The target is the polymerase nucleotidyl transferase domain-containing protein.

Target sequence: MSKQLDKTNILNYLKEHYFEFKDKYDIDSLYLFGSFARNEQSVDSDVDLLVEFKKTPDLLTFIELEEYLSTLLQSSVDLVPKRKLKAEIRDQILKEAIAI

Starting binder: SVRRLFRTTYRMARHLVRAAGADGEAARERQRLLREAERLGRDEADFARGARTFRRILASLRQAETFDADDRRDVALFGRYIAELERAIRAQ

Folding the sequences together gives this model.
């Protein structure tokens, strides 16, 4: 059976593995948002994750985390730092975001 | 490998382009260049043209007035990755 991602299994996979990467990458909080959070995803949808760090990582470390999450979920992950959210989309994202 | 280095450099570009902002003529050009770089690497494996596209993105990012010191450090790192990519391409 091929892996079929939806909101529920993404949240479960992330919650099951969170302790493995949370401290390694100094993550304060992690949220699911976007089409998967709204159950509006297509077969080509990226998994949108919102992240806050205790200490801002350098760019390479951030990209390593993004790749790690993509591998974990076997899907393309688009990792967005909360501090870099643009004002025009911030309200919508925060309304739909689901905490890991 | 050249392919893996291209992918890492592309992810840097994507993150920096997003951080520079989504509005205005410069932002639309950066987004177009980013899509071009993705196609060149993913669909065509034309890493040399992709590297030239990254250089155009880099030039635009150096003009972004919204960047803080951490962003400017990351832009410099992106520039170093482009140079490494170009060296790896020449070594093939």
């Amino acid at each position: 059976m091929s892996k079929q991602l939806d909101k529920t299994n993404i949240l479960n996979y992330l919650k099951e593995h969170y302790f493995e990467f949370k401290d390694k990458y100094d993550i304060d909080s992690l949220y699911l948002f976007g089409s998967f959070a709204r159950n509006e995803q297509s077969v080509d949808s990226d998994v949108d994750l919102l992240v806050e760090f205790k200490k801002t990582p350098d760019l390479l470390t951030f990209i390593e985390l993004e790749e790690y999450l993509s591998t974990l979920l076997q899907s393309s992950v688009d990792l967005v730092p909360k501090r870099k959210l643009k004002a025009e989309i911030r309200d919508q994202i925060l309304k739909e975001a689901i905490a890991i | 490998s050249v392919r893996r280095l291209f992918r890492t450099t592309y992810r840097m570009a994507r993150h920096l382009v997003r951080a520079a902002g989504a509005d205005g003529e410069a932002a639309r050009e950066r987004q177009r260049l980013l899509r071009e770089a993705e196609r060149l690497g993913r669909d065509e494996a034309d890493f040399a043209r992709g590297a030239r596209t990254f250089r155009r993105i880099l030039a635009s990012l150096r003009q972004a007035e919204t960047f803080d010191a951490d962003d400017r450090r990351d832009v410099a790192l992106f520039g170093r990755y482009i140079a490494e990519l170009e060296r790896a391409i020449r070594a093939q």

None of these binders was made or assayed, so every structure and binding effect here is a prediction.

The first step was R7H, in helix 1 of the binder, where the arginine formed a salt bridge with the target's E67. In silico, the substitution left affinity about where it was, and the starting design remained the parent, meaning the best design so far. H7 only grazed E67, while the binder's D74 picked up a hydrogen bond to the backbone of target L59. Either the salt bridge was worth little or the new bond made up for it.

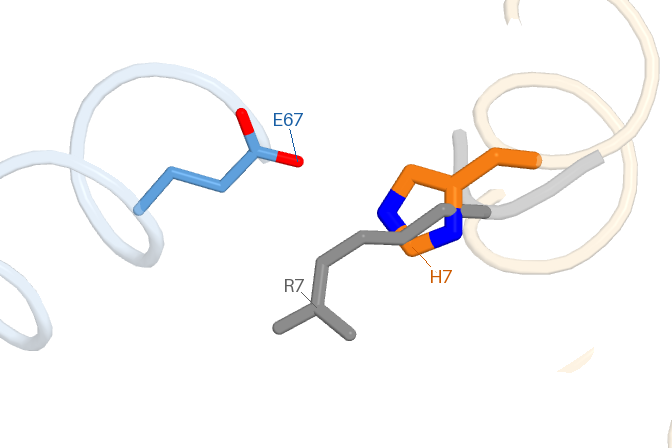
R7H beside target E67, with the old side chain in gray, the new one in orange and the target residue in blue. Only one of the repeated predictions is pictured each time, with dashes for its possible hydrogen bonds; only those that persist from model to model count as bonds in the text.

Step 2 paired R7K with D74I, replacing that same arginine and a helix 4 aspartate that rested against target L59. The pair was predicted to make the binder bind far worse and was dropped. K7 hardly reached target E67, and I74 still lay against L59. Since the bridge at position 7 had already looked expendable, suspicion fell on the loss of the polar group at 74, though this step could not separate the two.

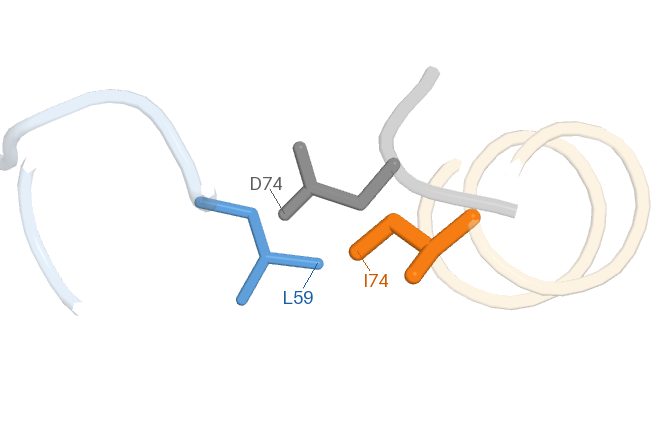
D74I beside target L59.

Step 3 tried D74Q, again changing the aspartate next to target L59. This variant was expected to keep roughly the parent's affinity, and it was not adopted. Q74 stayed against L59. Elsewhere, binder R14 gained a salt bridge to target D46 and a hydrogen bond to the backbone of target V77, binder R18 met target V80, and binder R7 lost its bridge. Glutamine is polar but neutral, so position 74 apparently did not need a negative charge.

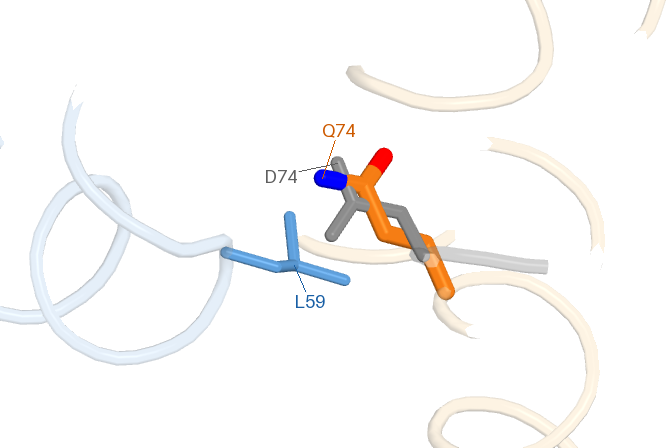
D74Q with target L59.

Step 4 combined R18Y and A19Q in helix 1. R18 had a salt bridge to D78 on a target strand, while A19 had no lasting contact. In the model, the substitutions made no real difference to affinity, so the parent stood. Y18 lay against target K86 and made a backbone hydrogen bond with it, and Q19 reached target K84. These contacts may have offset the lost bridge.

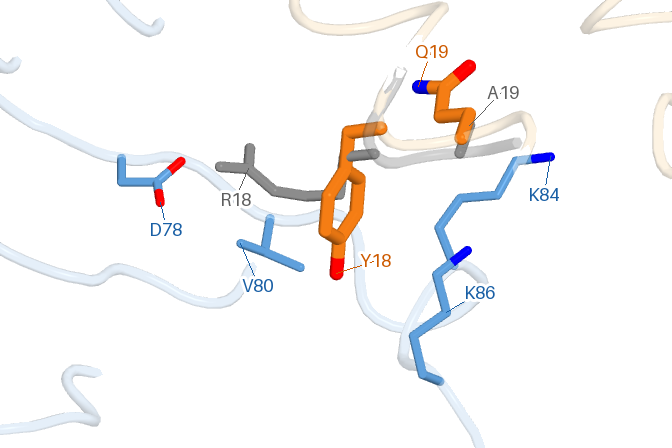
R18Y and A19Q among target D78, V80, K84 and K86.

Step 5 put D71N and D74L into helix 4, where D71 had no steady partner and D74 touched target L59. The computed result was a far worse binder, which was discarded. It could not be placed reliably on the target, leaving no contacts to interpret. Another hydrophobic residue at 74 fitted the earlier suspicion, but D71N could have contributed.

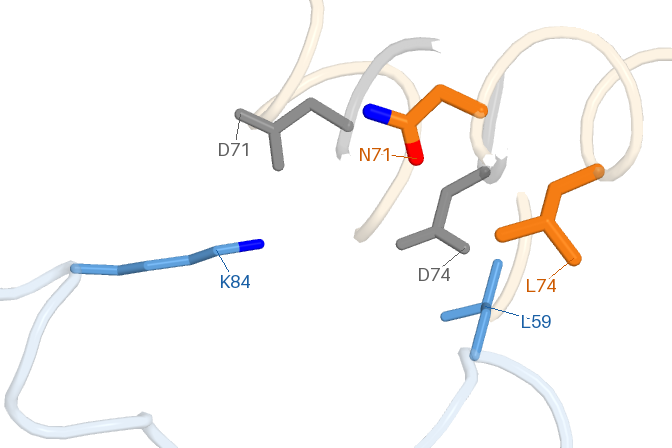
D71N and D74L with target L59 and K84.

Step 6 was M12V, shortening a helix 1 methionine that sat against target L59 and I63. The variant was predicted to hold about the same affinity, and the methionine stayed. V12 only brushed those two residues, and binder R7 and R11 both lost their bridges to target E67. Binder R14, however, gained a bridge to target D46 and a hydrogen bond to the backbone of target V77, so the losses may have been balanced by a small rearrangement.

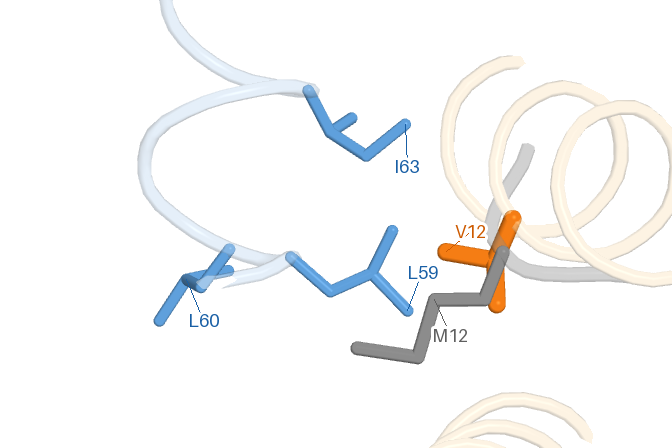
M12V facing target L59, L60 and I63.

Step 7 changed two helix 1 arginines with R14F and R18H. R14 had been bridged to target E66, and R18 to target D78. In silico, the pair raised affinity, and this variant became the parent. F14 leaned on D78, while H18 made no steady contact. Binder D74 gained the hydrogen bond to the backbone of target L59, and binder R11 let go of target E67. An aromatic ring against the target's strand may have seated the binder better, but neither substitution was tested alone here.

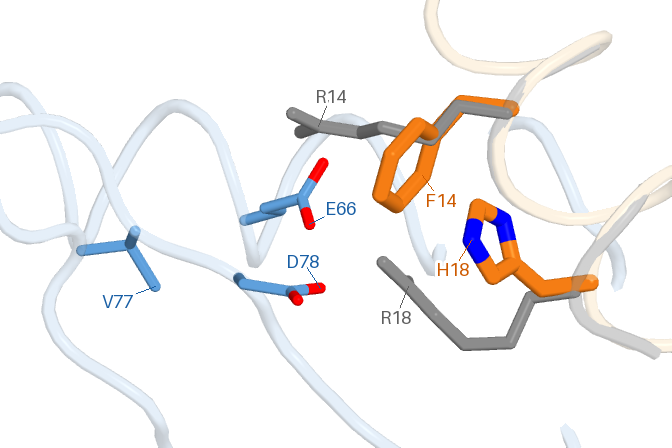
R14F and R18H near target E66, V77 and D78.

Step 8 made D74Y and Y81I in helix 4. In the new parent, D74 both touched target L59 and hydrogen bonded to its backbone, and Y81 lay against target L60. Together the substitutions were predicted to make binding far worse, and neither was kept. Y74 contacted target D58 and L59 without the hydrogen bond, I81 had no stable contact, and a salt bridge that the parent made from binder D71 to target K84 disappeared. A bulky ring was probably a poor stand-in for a compact hydrogen bond acceptor, although Y81I might have shared the blame.

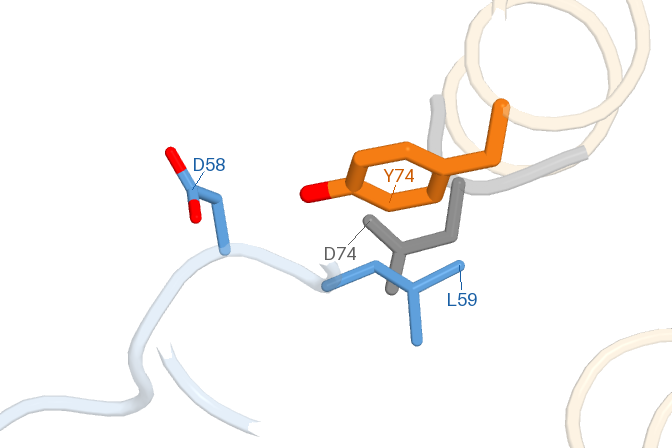
D74Y beside target D58 and L59.

Step 9 was T8H, at a helix 1 threonine that lightly touched target I63 and E67. The variant was expected to lose affinity, so T8 was retained. H8 pressed against I63, but the bridge from binder D71 to target K84 was lost. The larger side chain may have nudged the binder enough to cost it a contact on another helix.

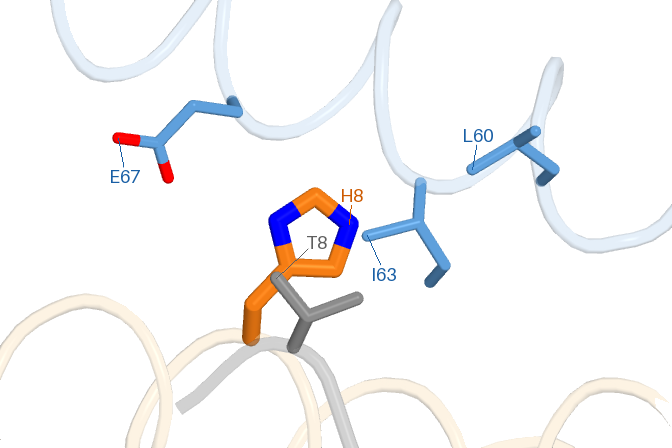
T8H with target L60, I63 and E67.

Step 10 introduced A22Q in a binder loop, where the alanine just reached target K86. Modelled affinity was essentially unaltered, and the parent stayed. Q22 found no steady partner, presumably because it faced solvent at the rim of the interface.

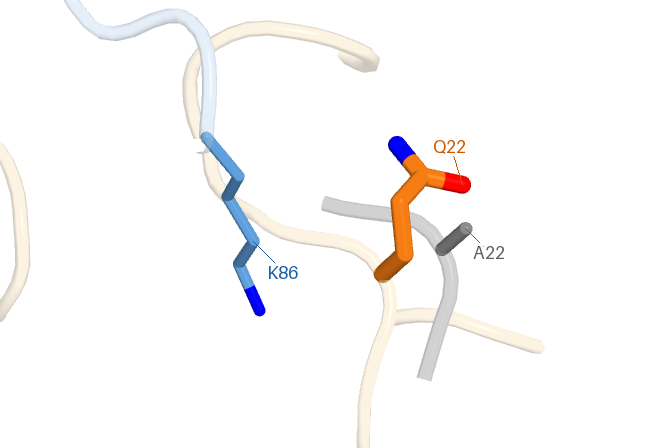
A22Q near target K86.

Step 11 tried A22D at the same alanine beside target K86. The binder was predicted to bind about as before, so this substitution was also left behind. D22 only skimmed the lysine and formed no salt bridge. Opposite charges on exposed, mobile side chains often gain little from being near each other, which may have been the case here.

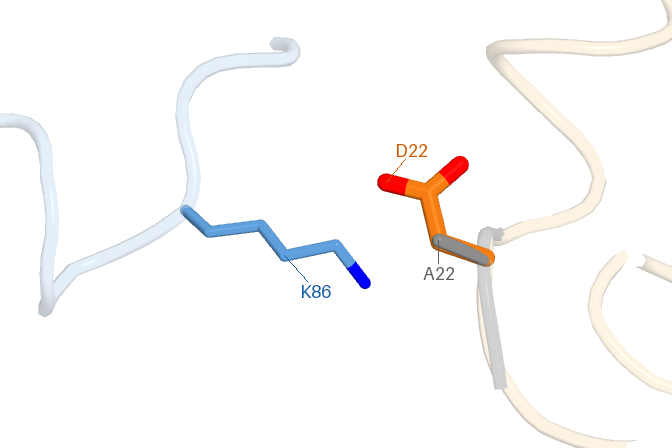
A22D near target K86.

Step 12 made D74I on its own, removing the aspartate that touched target L59 and bonded to its backbone. The variant was computed to lose a great deal of affinity and was rejected. No dependable bound arrangement emerged, but this time the effect belonged to one substitution. With glutamine tolerated and every isoleucine, leucine or tyrosine variant faring badly, the likely requirement was a modestly sized polar side chain. Covering a backbone amide without offering it a partner is generally costly.

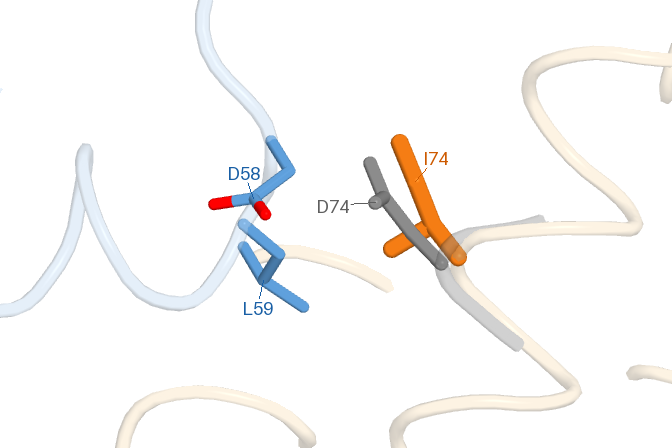
D74I, laid onto the parent's pose, with target D58 and L59.

Step 13 was Y81K, replacing the helix 4 tyrosine that rested on target L60. In silico, it increased affinity, and it was carried forward. K81 had only a glancing contact with L60, while binder T8 settled against target E67 and binder L77 against target D58. Removing the ring may have let the helices sit more snugly, and lysine's charge may have suited a site with several acidic residues. The lysine's own contact did not explain the gain.

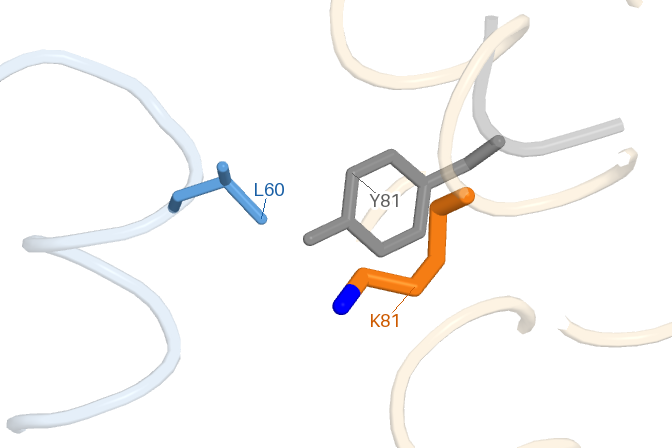
Y81K beside target L60.

Step 14 was H18R, returning arginine to a position where histidine had no lasting contact. The substitution was predicted to make the binder bind better, giving a new parent with F14, R18 and K81. R18 recovered its salt bridge to target D78, probably because it had the reach and charge that histidine lacked. This also suggested that R14F had driven the gain in step 7, although position 81 had changed in between.

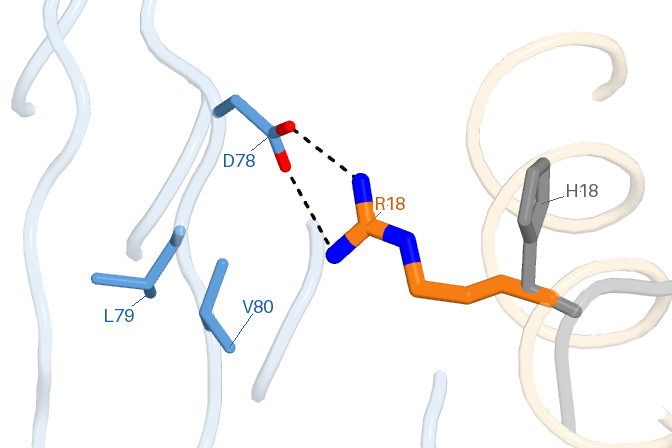
H18R alongside target D78, L79 and V80.

Step 15 made H15F in helix 1. The histidine was nestled against target F62, I63 and E66 and hydrogen bonded to E66. The variant was expected to suffer a large drop in affinity and was set aside. F15 kept F62 and touched target L59 and P81, but gave up I63 and E66. This partly hydrophobic, partly acidic spot seemed to need a ring that could also donate a hydrogen bond.

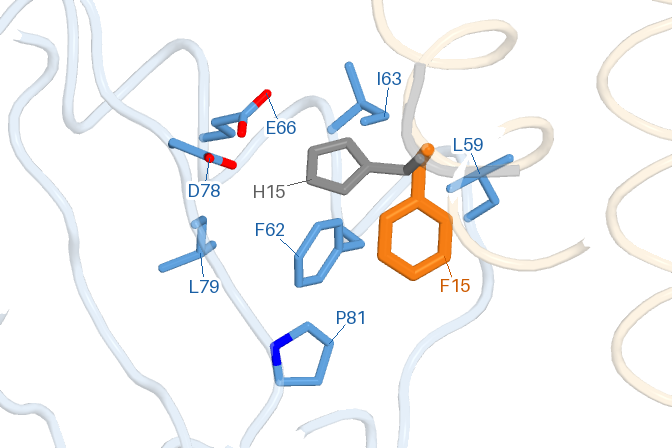
H15F among target residues including L59, F62, I63, E66 and P81.

Step 16 combined F14P with A45P. In this parent F14 touched target D78 only lightly, and A45 sat in a binder loop with no steady target contact. In the model, affinity fell sharply, and the parent was kept. Neither proline held on to the target. Binder T8 lost its hydrogen bond to target E67, binder H15 shifted its packing from target I63 and E66 to L59, and binder R11 re-engaged E67. Proline lacks the backbone NH that a helix relies on, so a distorted helix 1 was plausible, though A45P could not be cleared.

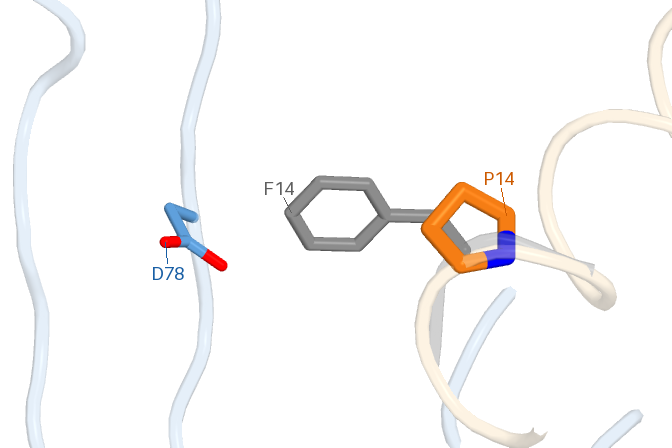
F14P beside target D78.

Step 17 was L16Y, at a helix 1 leucine lying against target L59. The prediction was for much weaker binding, so the leucine stayed. Y16 still touched L59, but binder M12 came away from target L60 and binder R73 from target D58. Tyrosine was probably too large for the space and pushed the neighboring contacts apart.

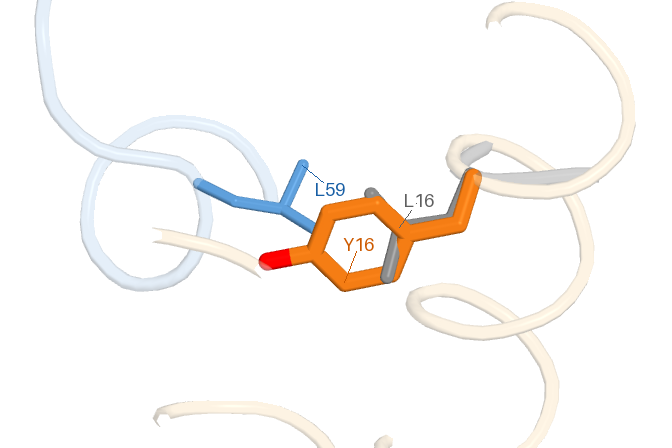
L16Y against target L59.

Step 18 paired R4E with R18M in helix 1. R4 had no steady target contact, and R18 held the bridge to target D78. The variant was predicted to lose affinity and was not taken forward. Neither new residue engaged the target. Losing the bridge was the likely cause, in line with step 14, but the charge reversal at position 4 may also have been unwelcome near an acidic site.

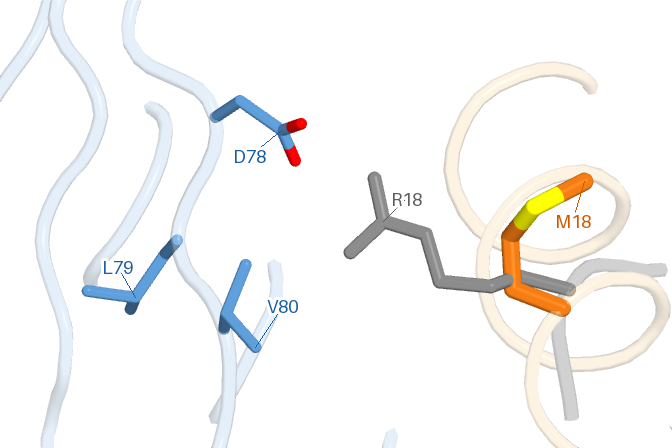
R18M alongside target D78, L79 and V80.

The best design overall was the one from step 14, which differed from the start by R14F and Y81K. It was predicted to bind far better than the starting design, with a confidently modelled interface.

Final binder: SVRRLFRTTYRMAFHLVRAAGADGEAARERQRLLREAERLGRDEADFARGARTFRRILASLRQAETFDADDRRDVALFGRKIAELERAIRAQ

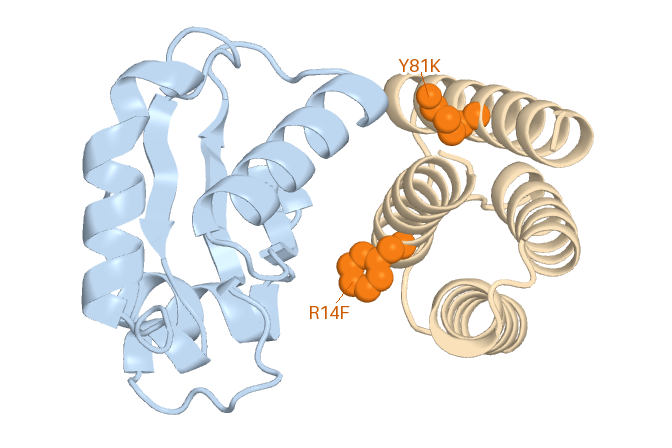
The whole final complex, with the target in pale blue, the binder in pale orange and the R14F and Y81K side chains as orange spheres.

Taken together, the predictions favored a binder that covered target L59 and L60 with flexible or medium-sized hydrophobic side chains, here M12, L16 and L77, and surrounded them with polar contacts. The best supported of those were a compact polar residue at binder position 74 by the L59 backbone, a hydrogen bonding ring at 15 for target E66, and arginine at 18 for target D78. Binder T8, R11 and D71 added links to target E67, E66 and K84 respectively, though R11 and D71 were never varied alone. Phenylalanine at 14 and lysine at 81 were favored despite their light contacts, while positions 7 and 22 looked permissive and valine was tolerated at 12.

The things to avoid, by the same predictions, were hydrophobic or bulky residues at binder position 74, extra bulk at 8 or 16, a purely nonpolar ring at 15, giving up the salt bridge at 18 with nothing in return, and probably proline within helix 1.